Shaping a minibinder against an acyl dehydratase

The chemical problem at this site on an acyl dehydratase from Actinomycetes was to satisfy several kinds of surface at once. Aliphatic and aromatic side chains lay alongside exposed backbone and positively charged arginines, much of it on loops. A 63-residue minibinder had to cover the greasy parts without leaving buried polar groups short of partners.

The target sequence was: MKLGDPAASLVVDRAGELTAHVGNEIGISGWAALEEADVLGFAELTGDRHWIHTDPDRARAEVGLDGLLAHGFLVLSLITALGGQCYTVRRARRWTNYGLERLRFTAPVFPGDEFRLRLTLDDAAPEPAGTTRLDLGCLLERRNHDRPALVATWIVLVEEA

The starting binder was: MLSALEQFREGLKAFARANGDEEAARELESFDRAELIFWMIQNGGMQSPELRALIQERLFAEQ

Folding the sequences together gives this model.
Amino acid sequence: MKLGDPAASLVVDRAGELTAHVGNEIGISGWAALEEADVLGFAELTGDRHWIHTDPDRARAEVGLDGLLAHGFLVLSLITALGGQCYTVRRARRWTNYGLERLRFTAPVFPGDEFRLRLTLDDAAPEPAGTTRLDLGCLLERRNHDRPALVATWIVLVEEA
Amino acid sequence: MLSALEQFREGLKAFARANGDEEAARELESFDRAELIFWMIQNGGMQSPELRALIQERLFAEQ
């Protein structure tokens, strides 16, 4: 995967400072692109070897696609790296990928297509033991397209010492 | 003359409207070629017996 520099990034010292940004976009990652080898490698790793992801000649002949369709879960998996460009909590001791809600795969991604993550902070709530729950609105936009590749609510837990 | 894919788009829009889903019909209109194919894959168009039969009827009935 290629990954450029972020277009916008929010840096705070403590998670509590994020409450002032609830309802706002807090970051925009750099442009990223998958290579064909990334899609083929994900197919081998996961066992999802369906011809739509592995056989470009058949994909074109049978459904008219120009290239290998990237797996939805492969595209989703990239939000961790892209999200790391969108915001930083300097005093965080631990970051936990807790879960997802309302995930939709809304448009295709092919090798060479450029996409980036726009993160909105939908909520930031204190939890016990110095933990803050973040509800992050994810929009993975595609360069030169109005329709995003995916939308989701991403739940992360940020722990401070 | 509409291409086979465009004829299929019109059939899908009519199907969506017949089921009271005007929003789906508007989305189908907005799709570019790859987006339409992606939607078809997601909604079981290649693997659903009913939708597969519609595809065969609309796209491949006459050569």

All structures and outcomes here were computed rather than measured, with each change judged by how a predictive model rated the interface.

In the starting model, the binder's third helix made most of the contacts. Its E35 formed salt bridges with target R142 and R147, and F38 lay against target L69 and the loop from F105 to P108. Binder A34, I37 and I41 added nonpolar contacts, while R33 and Q42 hydrogen-bonded to target backbone. Ahead of this helix, binder E27, S30 and F31 gathered around target R147. Each mutant was compared with the template, meaning the best design up to that point.

The first mutant, E35->P, made predicted binding much weaker, and the binder could no longer be placed reliably. Proline removed the carboxylate that had paired with target R142 and R147. It also lacks a backbone amide hydrogen, so it may have disturbed the helix as well.

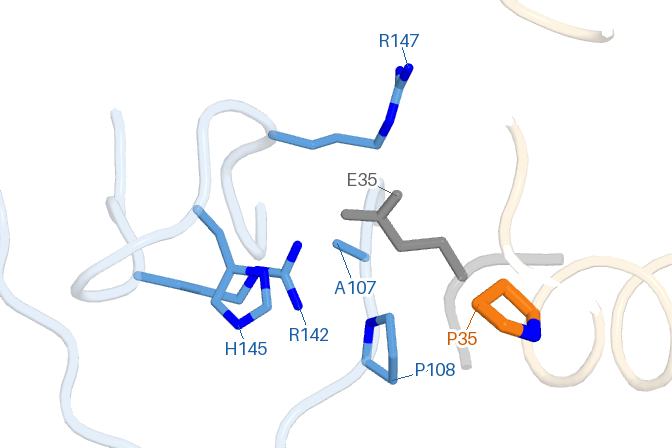
E35->P laid onto the earlier design's pose near target R142, H145 and R147, with the old side chain gray, the new one orange and target residues blue. Throughout, dashed lines are the polar contacts of just the one model drawn; the text counts only contacts that most of the models share.

With F38->V, predicted affinity fell sharply and no dependable complex emerged. The phenylalanine ring had spanned target L69, F105, T106, A107 and P108. Valine is also hydrophobic, but was probably too short to cover that patch.

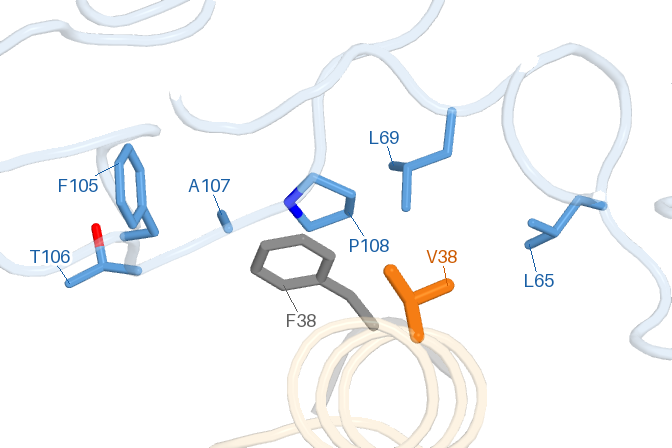
F38->V beside target L69 and the stretch from F105 to P108.

E35->T gave far weaker predicted binding, with the binder's position left uncertain. Threonine can form hydrogen bonds, but it is short and neutral, and presumably could not replace glutamate's reach toward the target arginines.

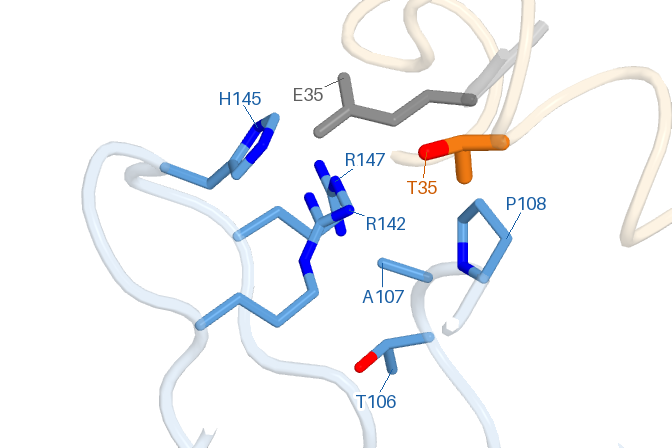
E35->T with target R142, H145 and R147 nearby.

F38->Y left predicted affinity about the same. Tyrosine still covered target L69 and T106 through P108, although it lost F105, and binder I41 lost touch with target I52. The ring apparently preserved what mattered, while the hydroxyl brought no net benefit. The starting design remained the template.

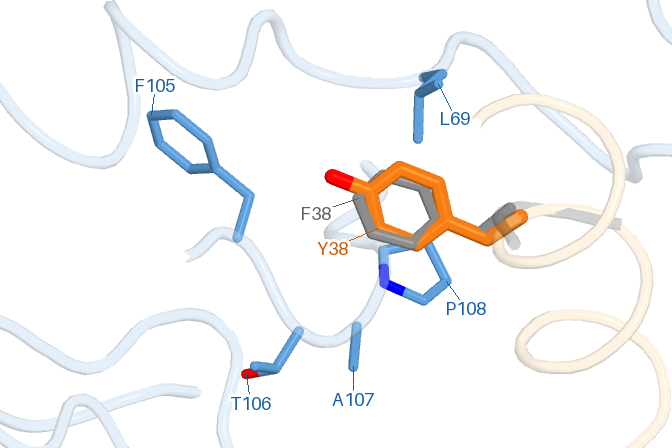
F38->Y among target L69, F105, T106, A107 and P108.

Predicted binding was much weaker for F31->W, which had no well-defined docked arrangement. Binder F31 sat in the loop before the third helix and rested against target R147. Tryptophan often lies well against arginine, so its larger ring system may simply have been hard to accommodate here.

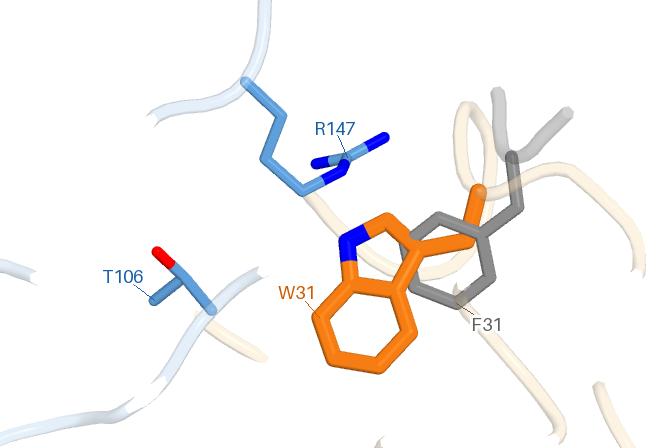
F31->W near target T106 and R147.

F38->Q brought a steep fall in predicted affinity, and the model could not settle on a binding mode. Glutamine reaches farther than valine but offers a polar amide to a largely nonpolar patch. Together with the valine and tyrosine results, this suggested a need for a broad aromatic face.

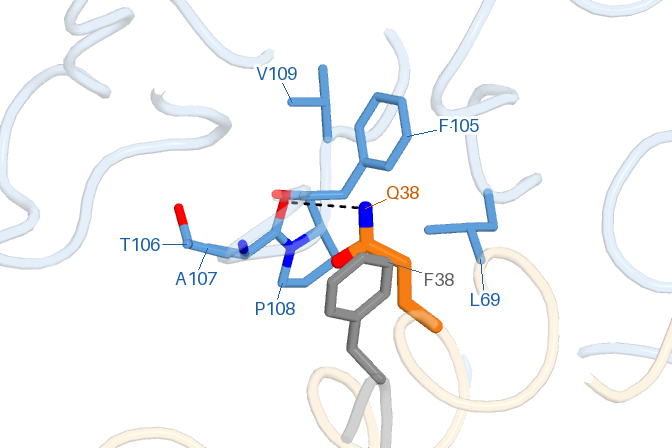
F38->Q facing target L69 and residues F105 to V109.

After F31->L, predicted binding was essentially unchanged. Leucine kept the contact with target R147. Around that arginine, binder E27 gained a packing contact and S30 lost its hydrogen bond. An aromatic ring seemed dispensable at position 31.

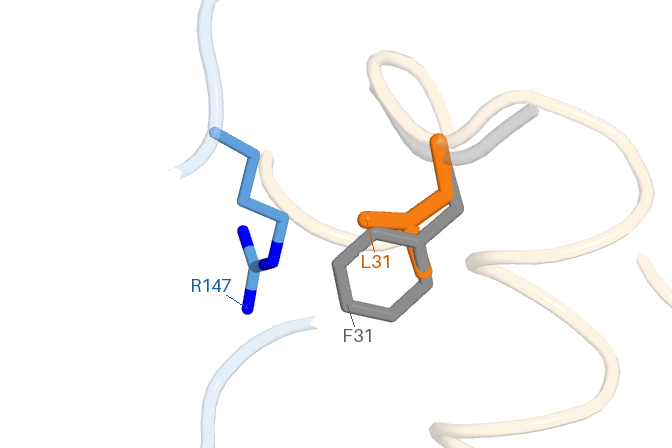
F31->L next to target R147.

Q47->N had little effect on predicted affinity. Neither amide made a lasting contact with the target from this binder loop. The contact between binder I41 and target I52 dropped out, again without evident cost.

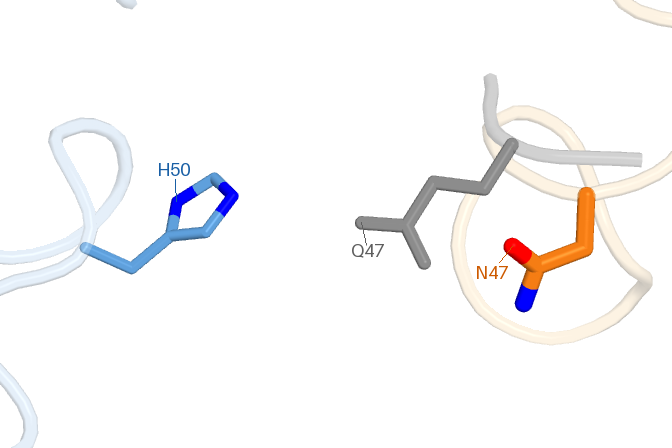
Q47->N in the vicinity of target H50.

Predicted affinity also held level with F31->M. Methionine leaned on target R147 as phenylalanine and leucine had, consistent with a position that accepted a moderately sized nonpolar group of varied shape.

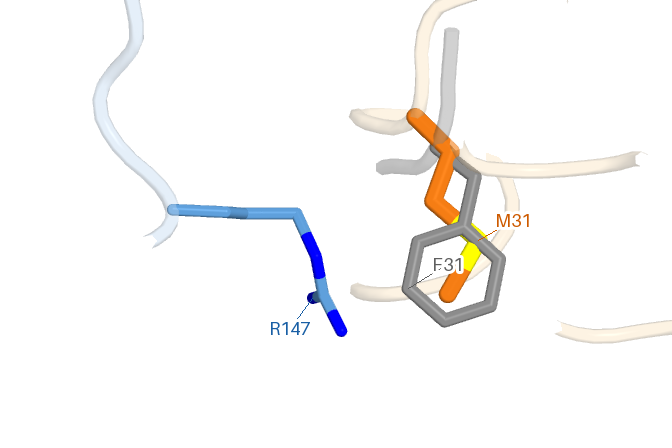
F31->M alongside target R147.

F31->E made predicted binding far weaker and left the docking unresolved. A carboxylate beside target R147 might have looked attractive, but it replaced a nonpolar contact, and binder E27 and E35 already paired with that arginine. Lost hydrophobic cover or crowded negative charge could have been responsible.

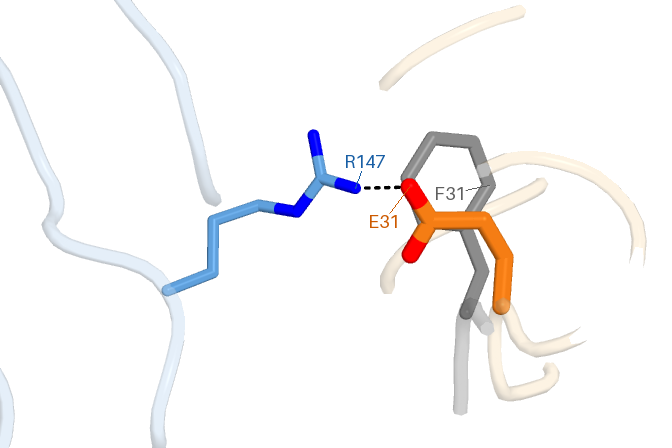
F31->E shown with target R147.

With A34->D, predicted binding stayed much as it was. Aspartate touched target F110 just as alanine had. Tolerance of a charge suggested that this spot, near the start of the third helix, remained partly open to solvent. The template was still the starting design.

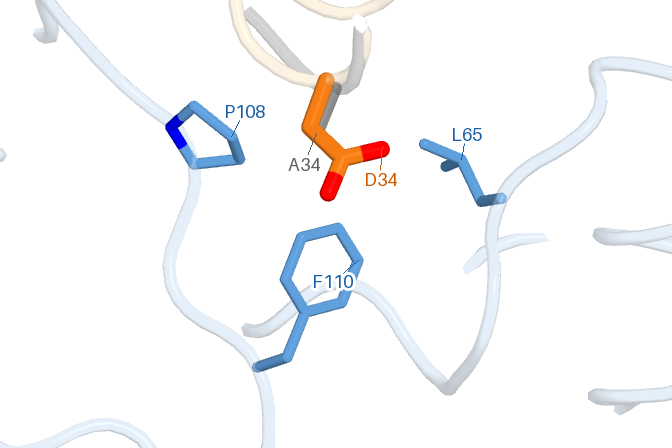
A34->D near target L65, P108 and F110.

Predicted affinity dropped heavily with E35->Y, and no trustworthy placement was found. Tyrosine had the length that threonine lacked, but no negative charge for target R142 and R147, and its ring may have crowded the space between the arginines and the neighboring loop.

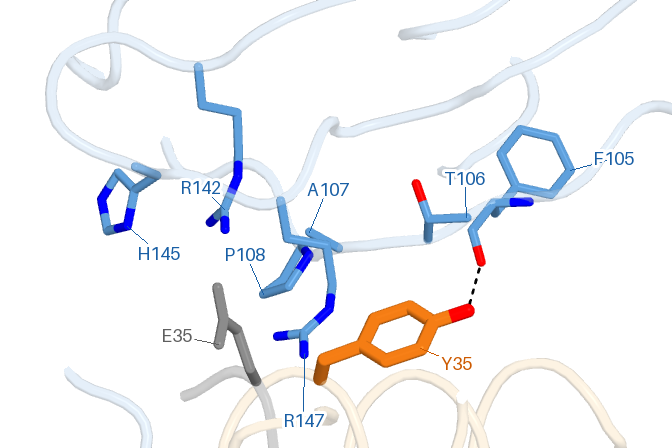
E35->Y with target F105 to P108, R142, H145 and R147.

L5->E made predicted binding stronger, and this mutant became the template. Position 5 lay in the binder's first helix and had no persistent target contact before or after. Elsewhere, binder I55 came against target V63, and S30 lost its hydrogen bond to target R147. The contacts did not clearly explain the gain, which may have come indirectly through the arrangement of the binder's helices.

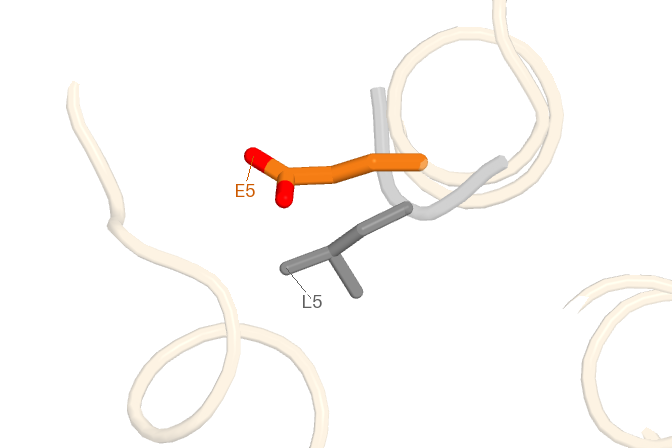
L5->E with the old binder laid onto the new pose and no target residue close enough to draw.

On this template, E35->L weakened predicted binding. The glutamate had paired with target R142 and lain against R147. Leucine kept the R147 contact and added target A107, but lost the salt bridge, and a hydrogen bond from binder D32 to target H145 went too. Nonpolar contact seemed only a partial substitute for charge. The loss was milder than for the other replacements at position 35, though those had been made on a different template.

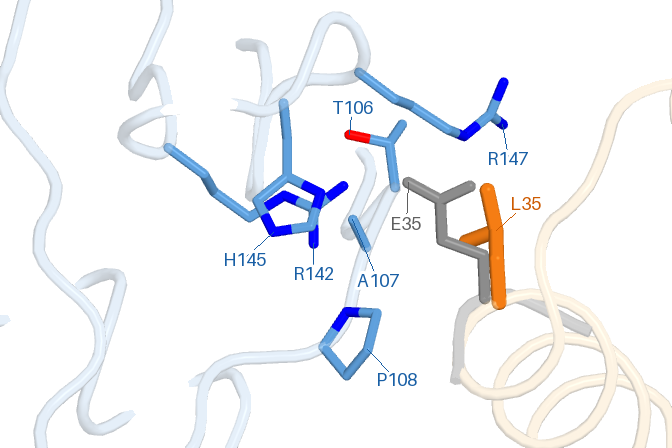
E35->L beside target A107, R142, H145 and R147.

A34->P made no appreciable difference to predicted affinity and was not kept. Proline retained the contact with target F110, while the bond between binder D32 and target H145 disappeared. Helices often tolerate proline in their first turn, which may explain why this change was harmless.

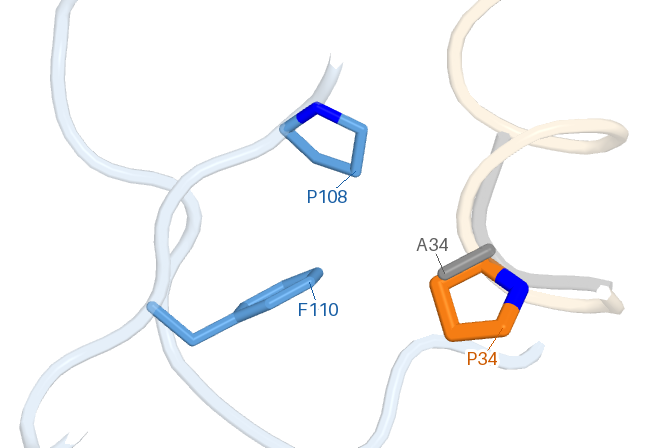
A34->P next to target P108 and F110.

Predicted affinity rose with I55->L, which joined L5->E in the template. Both side chains touched target V63 from the binder's fourth helix, but with leucine present, binder L59 reached V63 too. Moving the branch point away from the backbone probably let this helix settle more closely against the valine.

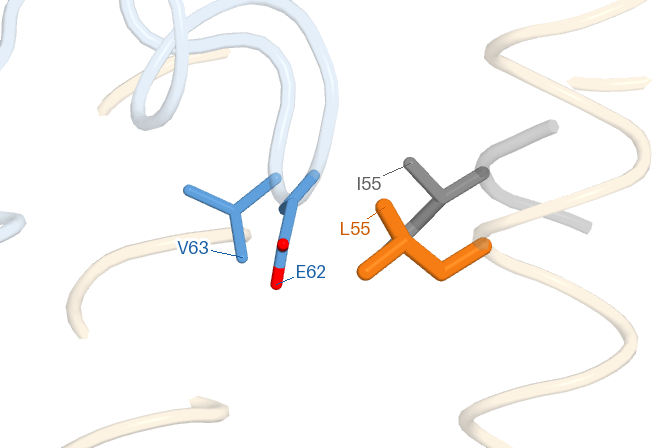
I55->L near target E62 and V63.

L55->F then made predicted binding much weaker, so leucine stayed. The ring touched target E62 as well as V63, and binder I41 gained contact with V63, but L59 lost it. The extra bulk plausibly held the fourth helix away from its earlier seat, so touching more target residues did not amount to a better fit.

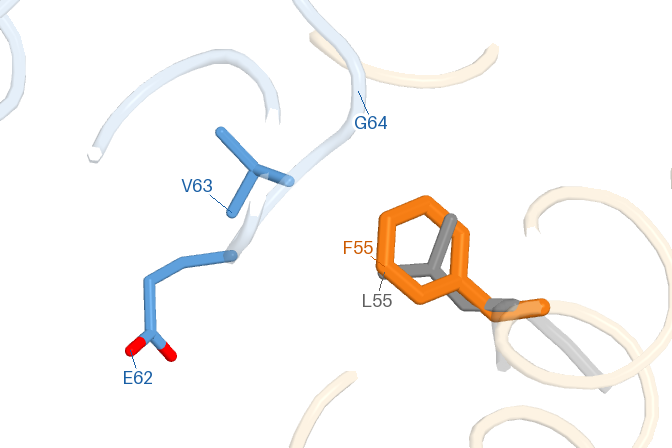
L55->F with target E62, V63 and G64.

R33->Y strengthened predicted binding and was carried forward. In the template, the arginine had touched target G64, hydrogen-bonded to its backbone and formed a salt bridge with target D66. Tyrosine kept the G64 contact but bonded to the backbone of V63 instead. The gain came despite losing the salt bridge, the bond from binder D32 to target H145 and the contact of binder I37 with G64. A flat, less flexible side chain may have suited this glycine-containing loop, and an exposed salt bridge is often worth little.

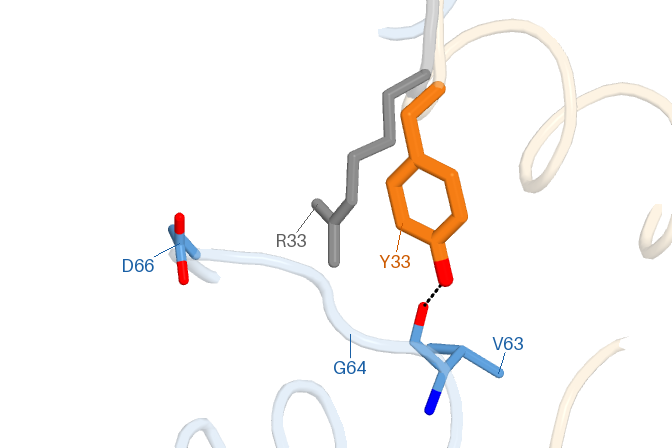
R33->Y beside target V63, G64 and D66.

The best design combined L5->E, I55->L and R33->Y. Its interface was modelled with confidence, and its predicted binding was far stronger than that of the start.

Its sequence was: MLSAEEQFREGLKAFARANGDEEAARELESFDYAELIFWMIQNGGMQSPELRALLQERLFAEQ

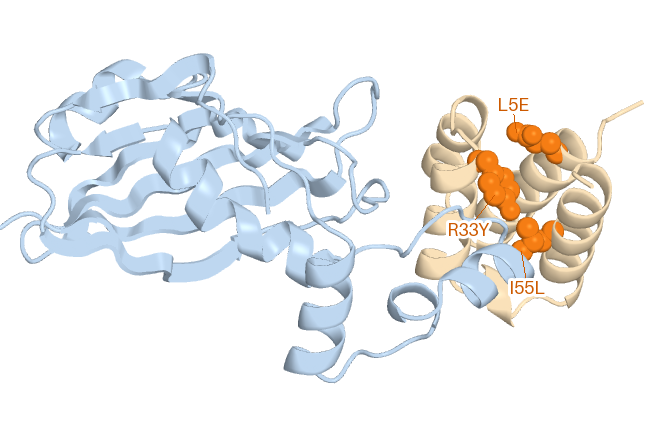
The whole final complex, with the target pale blue, the binder pale orange and side chains that differ from the start as orange spheres.

For this target, the predictions favored an interface built on the binder's third helix, with phenylalanine or tyrosine at 38 over target L69 and the F105 to P108 loop, and glutamate at 35 beside target R142 and R147. Position 31 suited phenylalanine, leucine or methionine against R147. Around target V63 they favored tyrosine at 33, bonded to backbone, and leucine at 55, accompanied in the final model by binder I37, M46 and L59. Binder I41 met target I52 and Q42 bonded to the backbone of target F105, though neither was varied. Position 34 accepted alanine, aspartate or proline, and glutamate was preferred to leucine at 5, away from the interface. The predictions argued against giving up the charge at 35 or the ring at 38, placing tryptophan or glutamate at 31, and enlarging 55 to phenylalanine.